# Tuning a nanobody against an Enterococcus killer protein

The surface this nanobody covers is made of helices and neighbouring loops, including the target's N-terminus. The target is the prophage maintenance system killer protein from Enterococcus.

Target sequence: MTIYLTAKDIIRTNAKVISRFSEGETIGVKEAHSLDMTIKQPSQAVFEKELYPTIYDKASILVINLVTKRPFHNGNKRTAFVAKITFLELNGYTTSFSQQEAIHFILDITVIDTPTT

Starting nanobody: QVQLQESGGGLVQAGGSLRLSCAASGRTSSIFLYGWYRQAPGKERELVATIIDDGRTGYADSVRGRFTIARDNAKNTVYLQMNSLNPEDTAVYYCNARVRRGFFFGSEEYWGQGTQVTVSS

Backbone model:
């Protein structure tokens, strides 16, 4: 059985990525309904068949929803990246990149993840 | 800086039960996840069960309903209760711990040396 991220897990992740990489930007949930849908979709099933059957499929839809539905004021792409890694680790998977490679990737997302008001 | 020692393995008849223990020592306060893995001869090591620091658990489909992971924080020990054992559960069982490092995804893994479980028919 899969360990899924909760709203609390992802909210904490958003606060952490903003504090570390985007200091001064607004932390927190912009769209509570979007966040709720984002955390529930990886476990969805139709006729007792999971829509996202592999751990990779689950991680992918989580990332896609965070990036496209943008439930946070800021840092949605960076939050998506860290949430993916967290989700994989909680389910026993090991990532192939170093902490320094991950930090470098998150910093590059800064150029792409420009906040809109 | 984390050491893990498994115990409780052995020979058991099909339908029987065993309880595995994993005693952790060293910098145990940094452990946020314990896992049990198993490896049968000629097979890849597979995740069996996980428990995280807030008590959430996860199980492989092959053991769900038969195995229970639990921890005793006072003893720095995690347990795997294995019920209704069958010959397919025969494997070396490994304890795994993950330690959080600063930023949330920078964890390190530590492994025990394993304990043999053999289920006879």
């Amino acid at each position: 059985m899969t360990i899924y991220l909760t709203a609390k897990d992802i909210i904490r992740t958003n606060a952490k990525v903003i504090s570390r990489f985007s200091e001064g930007e607004t932390i927190g949930v912009k769209e509570a309904h979007s966040l709720d849908m984002t955390i529930k979709q990886p476990s969805q099933a139709v006729f007792e068949k999971e829509l996202y059957p592999t751990i990779y499929d689950k991680a992918s839809i989580l990332v896609i929803n965070l990036v496209t539905k943008r439930p946070f004021h800021n840092g949605n792409k960076r939050t998506a990246f860290v949430a993916k890694i967290t989700f994989l680790e909680l389910n026993g998977y090991t990532t192939s990149f170093s902490q320094q490679e991950a930090i470098h990737f998150i910093l590059d997302i800064t150029v792409i993840d420009t906040p809109t008001t | 800086q984390v050491q893990l020692q498994e115990s409780g393995g052995g020979l058991v008849q099909a339908g029987g039960s065993l309880r595995l223990s994993c005693a952790a020592s060293g910098r145990t306060s940094s452990i946020f996840l314990y896992g049990w893995y198993r490896q049968a001869p000629g097979k890849e090591r597979e995740l069996v069960a996980t428990i995280i620091d807030d008590g959430r658990t996860g199980y492989a489909d092959s053991v769900r309903g038969r195995f229970t992971i639990a921890r005793d924080n006072a003893k720095n020990t995690v347990y795997l209760q294995m019920n209704s054992l069958n010959p397919e559960d025969t494997a070396v069982y490994y304890c795994n711990a993950r330690v959080r490092r600063g930023f949330f995804f920078g964890s390190e893994e530590y492994w025990g040396q394993g304990t043999q479980v053999t289920v006879s028919s």

All structures and outcomes here are computed, and no experiment supports them. Numbering runs sequentially along each chain and follows no antibody scheme. Changes are always in the binder, and each design is built from and compared with the baseline, the best design so far.

## 1. R98L and G102R

In CDR3, Arg98 hydrogen-bonds to the backbone of target Gly92 and Tyr93, while Gly102 has no steady partner. What happens to affinity when R98L and G102R are introduced?

Predicted affinity falls. Leu98 rests on target Glu89, and Arg102 finds no lasting contact. Losing arginine's hydrogen bonds is the likely cost.

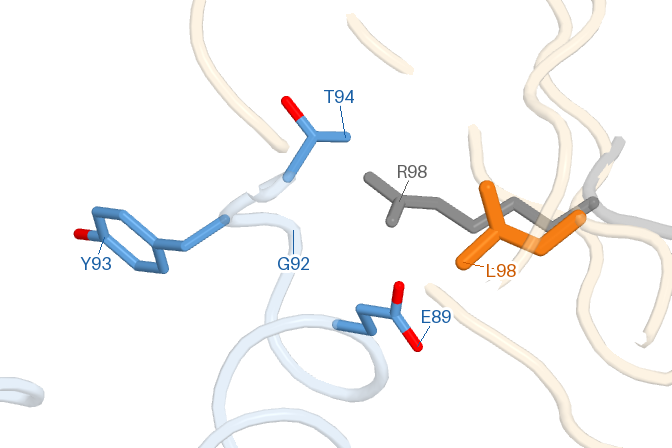
R98L beside target Glu89, Gly92 and Tyr93, with the old side chain gray, the new one orange and target residues blue. In every panel, a dashed line is a polar contact in that particular model; the description keeps to bonds found in a majority of the models.

## 2. R98Y and F105L

Arg98 holds the target's Gly92 loop, and CDR3's Phe105 lies against target Val82, Ile85, Ala102 and Ile106. Do R98Y and F105L favour or disfavour binding?

They strongly disfavour predicted binding. The binder cannot be placed reliably, so there are no new contacts to explain why.

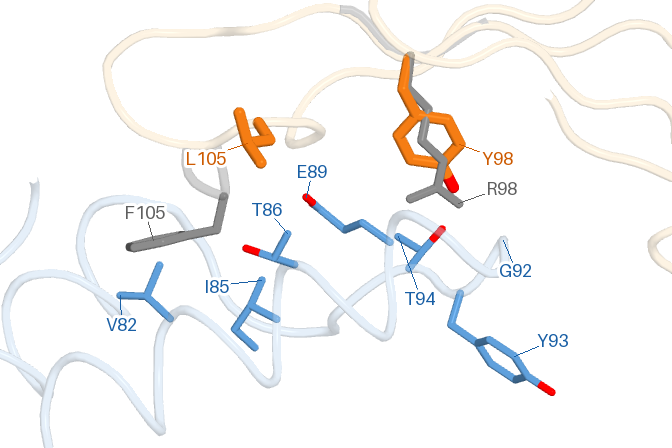
F105L and R98Y laid onto the earlier pose, near target Val82, Ile85 and Gly92.

## 3. L33V and F104P

CDR1's Leu33 touches target Leu90, and CDR3's Phe104 touches target Lys16 and Val82. What is the expected effect of L33V and F104P?

They are expected to enhance binding, and this becomes the baseline. Val33 keeps its partner, Pro104 meets target Phe21, Ile103 and Ile106, and binder Phe105 gains target Phe81. Proline may shape the loop to suit this hydrophobic patch, though neither change is tested alone.

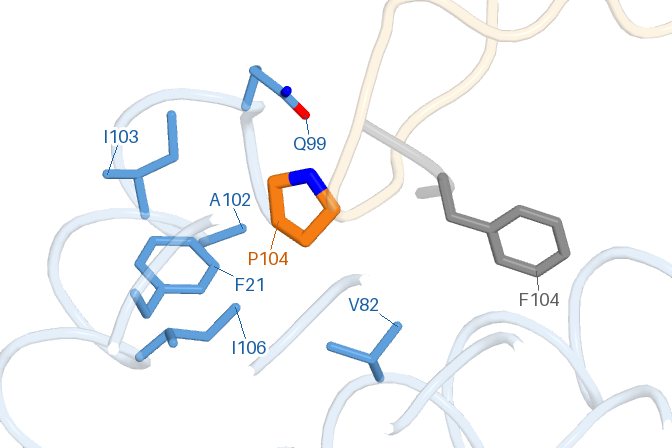
F104P near target Phe21, Ile103 and Ile106, with the old binder laid onto the new pose.

## 4. F32N and V33F

In CDR1, Phe32 touches target Glu89 and Leu90, and Val33 shares that leucine. Would F32N and V33F make the binder worse or better?

Worse, by prediction. Phe33 reaches target Leu90 and Gly92, but Asn32 has no steady partner, and binder Ser107 loses its bond to target Glu89. Small, polar asparagine probably covers the leucine poorly.

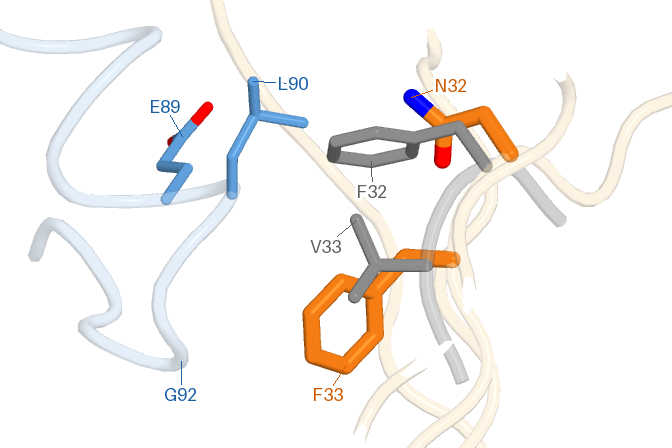
V33F and F32N beside target Glu89, Leu90 and Gly92.

## 5. F32K and F105I

Phe32 rests on target Glu89 and Leu90, and binder Phe105 on target Phe81, Ile85, Phe97 and Ala102. In which direction do F32K and F105I push binding?

Downward, in the model. Lys32 makes no stable contact, and Ile105 loses target Phe81 despite gaining a backbone bond to target Gln99. Reduced hydrophobic packing at either site could be responsible.

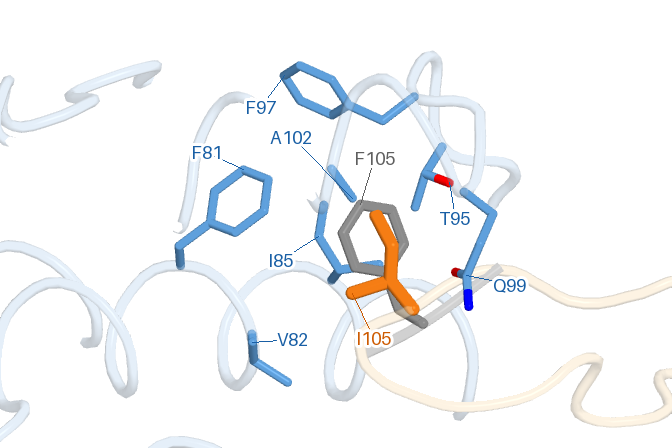
F105I among target Phe81, Ile85, Phe97 and Ala102.

## 6. G58P and Y59F

In CDR2, Gly58 grazes target Met1 and Ile3, while Tyr59 leans on that methionine and bonds to it backbone to backbone. Do G58P and Y59F help or hurt?

They hurt predicted binding. Pro58 contacts both target residues, but Phe59 loses the bond, and framework Tyr37 loses its own to target Gly92. Proline's rigidity may distort the strand.

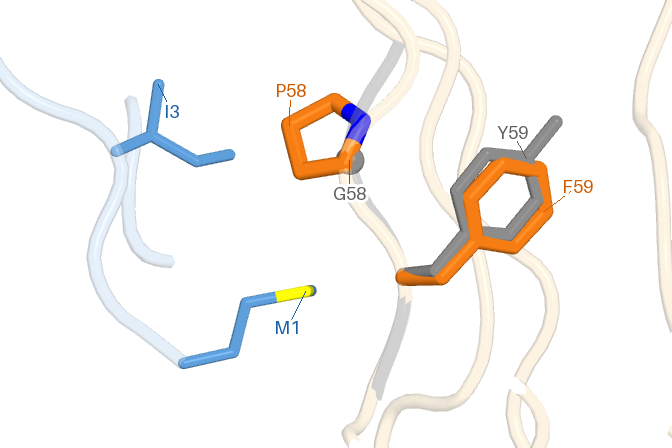
G58P and Y59F beside target Met1 and Ile3, with the old binder laid onto the new pose.

## 7. T57F and F103N

CDR2's Thr57 skims target Met1 and Ile3. CDR3's Phe103 touches target Lys16, Val17 and Arg20, with a backbone bond to Gln99. What happens to affinity with T57F and F103N?

Predicted affinity holds about steady, and the baseline stays. Phe57 settles on target Met1, while Asn103 only brushes target Arg20 and Gln99. Gains and losses may cancel.

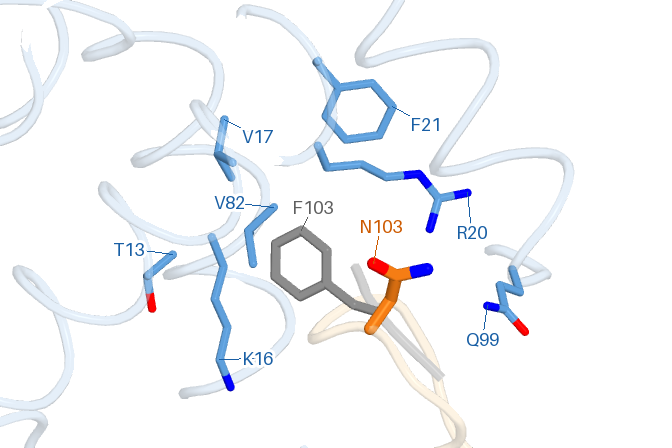
F103N near target Lys16, Val17, Arg20 and Gln99.

## 8. Y59S and F103M

Tyr59 holds target Met1, and Phe103 lies along target Lys16, Val17 and Arg20. Do Y59S and F103M favour or disfavour binding?

They favour it in the prediction, and both join the baseline. Ser59 keeps the backbone bond, which needs no ring. Met103 meets target Ile103, and binder Phe105 gains target Phe21 and Ile106, although Pro104 loses contacts. Flexible methionine may let CDR3 settle more comfortably.

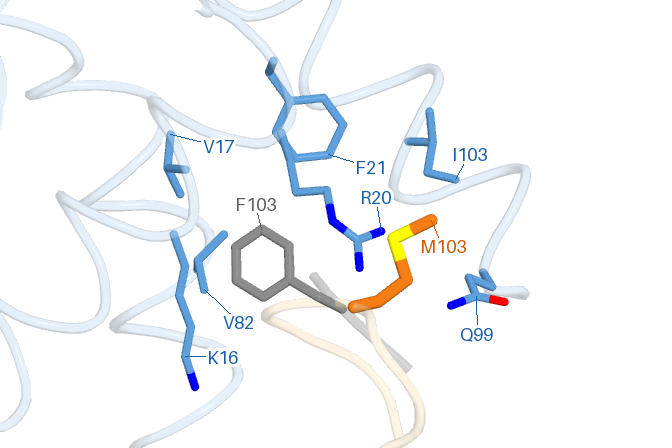
F103M near target Lys16, Arg20, Phe21 and Ile103.

## 9. R98F and P104V

Arg98 hydrogen-bonds to target Gly92, Tyr93 and Thr94, while Pro104 touches target Lys16. What effect should R98F and P104V have?

They are expected to diminish binding. Phe98 lies along the same loop, and Val104 meets target Arg20, Phe21 and Val82. This packing probably cannot replace arginine's hydrogen bonds, and losing proline's stiffness may also matter.

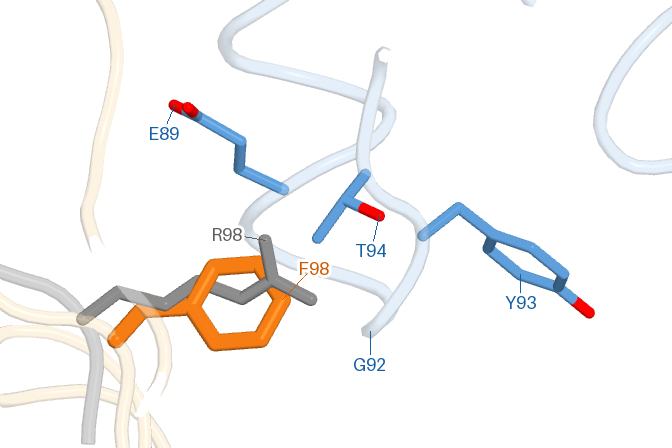
R98F beside target Glu89, Gly92, Tyr93 and Thr94.

## 10. R56H and F105I

CDR2's Arg56 touches target Ile3, bonds to Tyr4's backbone and forms a salt bridge with Asp9. Binder Phe105 sits among target Phe21, Val82, Ile85, Ala102 and Ile106. Would R56H and F105I make binding worse or better?

Far worse, as modelled. The binder docks differently, with His56 against target Asp9 and Thr86, and Ile105 only grazing target Thr95 to Phe97. A charged anchor and a hydrophobic one appear to go together.

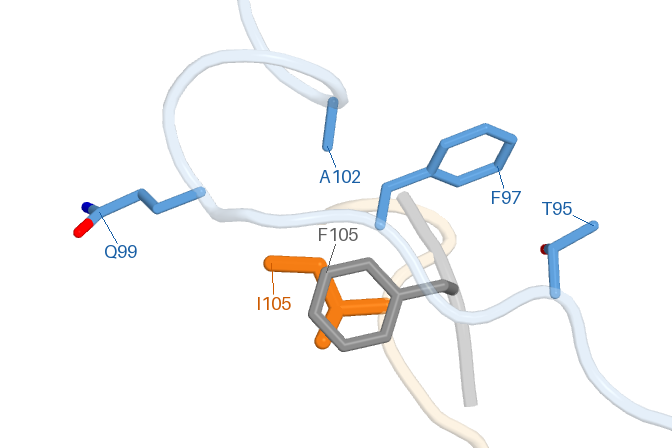
F105I near target Thr95 and Phe97, with the old binder laid onto the new pose.

## 11. I52F and T57H

CDR2's Ile52 bridges target Ile3 and Leu90, while Thr57 skims target Met1 and Ile3. Which way do I52F and T57H push binding?

Sharply downward, by prediction. No dependable binding arrangement emerges. Phenylalanine may be too bulky here, but there are no contacts to confirm it.

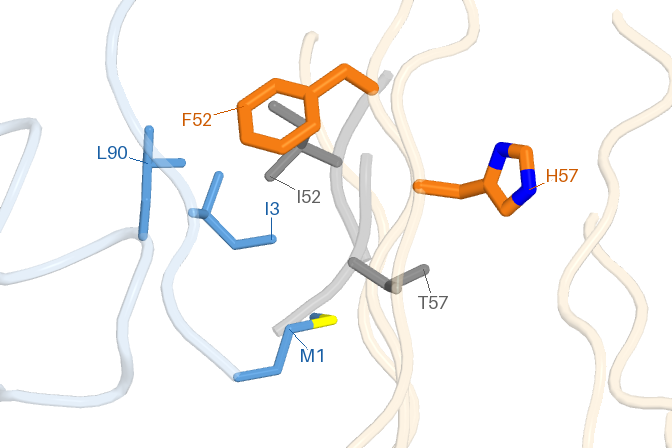
I52F and T57H near target Met1, Ile3 and Leu90.

## 12. F32L and G106Q

Phe32 touches target Glu89 and Leu90, and CDR3's Gly106 scarcely reaches target Ile85 and Glu89. Do F32L and G106Q help or hurt?

They help predicted binding and are carried into the baseline. Leu32 still covers target Leu90, Gln106 reaches target Phe97, and binder Arg100 gains a hydrogen bond to target Thr86. The pair seems to extend the interface while preserving CDR1's hydrophobic contact.

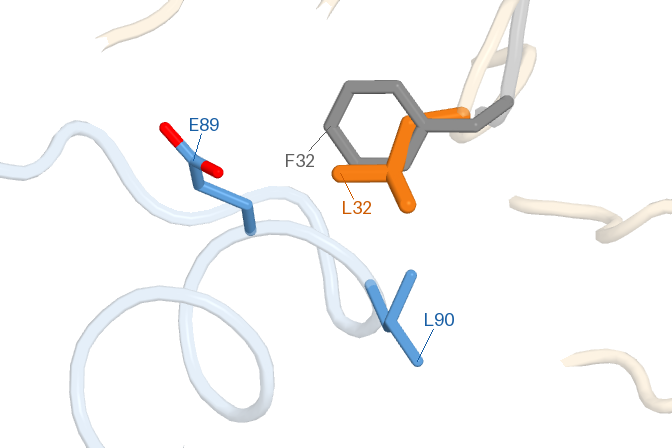
F32L beside target Glu89 and Leu90.

## 13. G58H and F105D

Gly58 grazes target Met1 and Ile3. Binder Phe105 nestles among target Phe81, Ile85, Phe97, Ala102 and the target's own Phe105. What happens to affinity with G58H and F105D?

Computed affinity falls steeply. Asp105 leaves the pocket to pair with target Arg20. His58 bonds to target Met1, but Ser59 loses its bond there. A salt bridge is probably poor compensation for an emptied hydrophobic pocket.

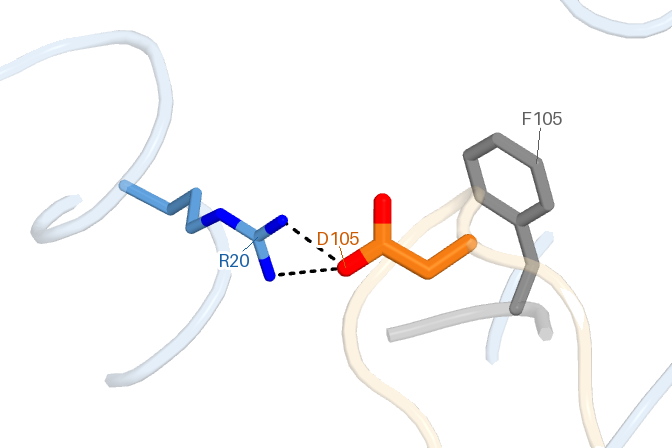
F105D beside target Arg20, with the old binder laid onto the new pose.

## 14. G58L and R98H

Gly58 lies lightly against target Met1 and Ile3, while Arg98 touches target Glu89 and bonds to Tyr93's backbone. Do G58L and R98H favour or disfavour binding?

They heavily disfavour modelled binding. Leu58 contacts target Met1, Thr2, Ile3 and Asn91, yet Ser59's backbone bond disappears. His98 keeps only target Glu89. Bulk at position 58 may pry the backbones apart, and histidine may lack arginine's reach.

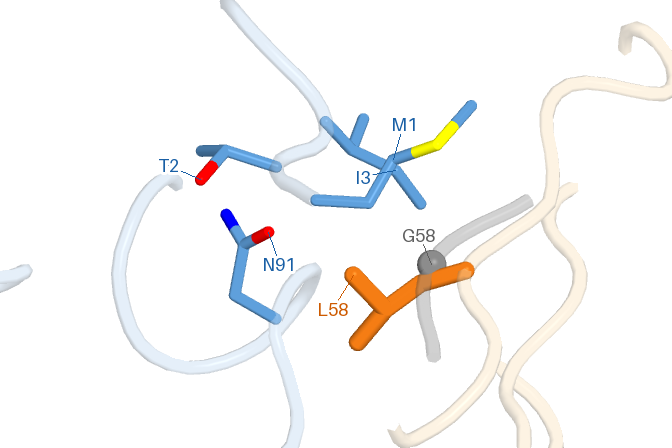
G58L among target Met1, Thr2, Ile3 and Asn91.

## 15. R56S and F105I

Arg56 engages target Ile3, Tyr4 and Asp9, and binder Phe105 fills the pocket around target Ile85. What is the expected effect of R56S and F105I?

They are expected to diminish binding greatly. The binder shifts, with Ser56 bonding to target Asp9 and Arg12, and Ile105 meeting target Phe97 and Ile112. As in design 10, the original pair seems to set its orientation.

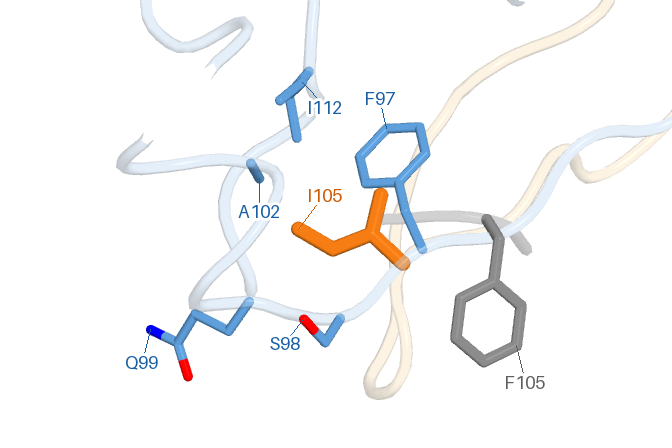
F105I near target Phe97 and Ile112, with the old binder laid onto the new pose.

## 16. R100K and M103F

CDR3's Arg100 bonds to target Thr86 and pairs with Glu89, while Met103 touches target Phe21 and Ile106. Would R100K and M103F leave the binder worse or better?

Worse, according to the prediction. Lys100 keeps only the salt bridge. Phe103 spreads over the target's Lys16 to Phe21 stretch, but binder Gly102 loses its backbone bond to target Arg20. These losses may outweigh the new contacts.

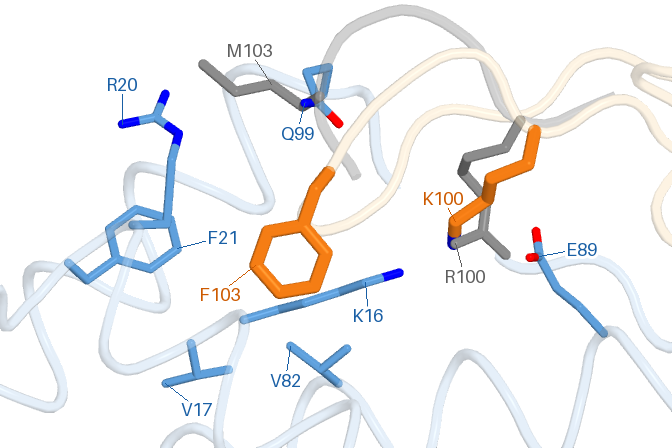
M103F and R100K near target Arg20, Phe21 and Glu89, with the old binder laid onto the new pose.

## 17. L32V and T57V

Leu32 covers target Leu90, and Thr57 skims target Met1 and Ile3. In which direction do L32V and T57V push binding?

Downward, as computed. Val57 rests on target Met1, but Val32 hardly reaches target Leu90. Binder Arg100 and Gln106 also lose target Thr86 and Phe97, respectively. Valine is probably too short at position 32.

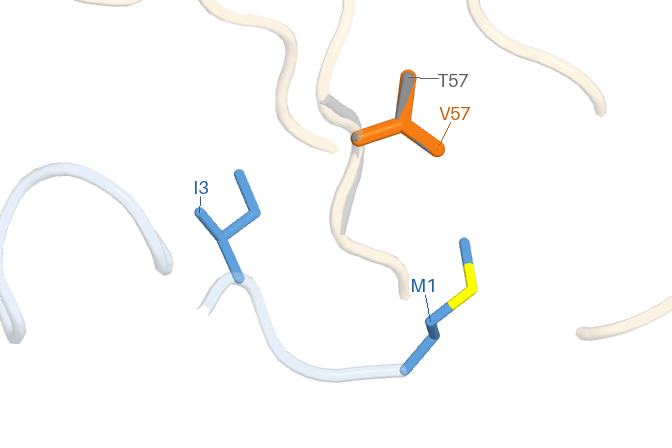
T57V beside target Met1 and Ile3.

## What this target wants from a binder

Design 12 is the best overall, predicted to bind far better than the start. It carries F32L, L33V, Y59S, F103M, F104P and G106Q.

Final nanobody: QVQLQESGGGLVQAGGSLRLSCAASGRTSSILVYGWYRQAPGKERELVATIIDDGRTGSADSVRGRFTIARDNAKNTVYLQMNSLNPEDTAVYYCNARVRRGMPFQSEEYWGQGTQVTVSS

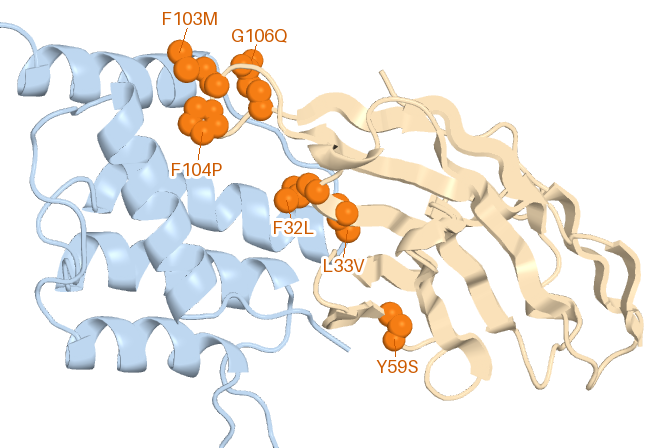
The final complex, with the target pale blue, the binder pale orange and side chains that differ from the start as orange spheres.

Because changes come in pairs, each position's role is an inference. The predictions favour phenylalanine at binder position 105, in the pocket lined by target Phe81, Ile85, Phe97 and Ala102, with binder Met103, Pro104 and Gln106 packing alongside. Around target Leu90, they favour the aliphatic side chains of binder Leu32, Val33 and Ile52.

They also favour arginine at binder positions 56, 98 and 100, to engage target Asp9, the loop backbone at Tyr93, and Thr86 with Glu89, respectively. Glycine at binder position 58 appears to let Ser59 bond to target Met1.

The predictions argue against replacing those arginines or binder Phe105, adding bulk at 52 or 58, or putting a short or polar side chain at 32. Extra packing seldom appears to repay a lost anchor.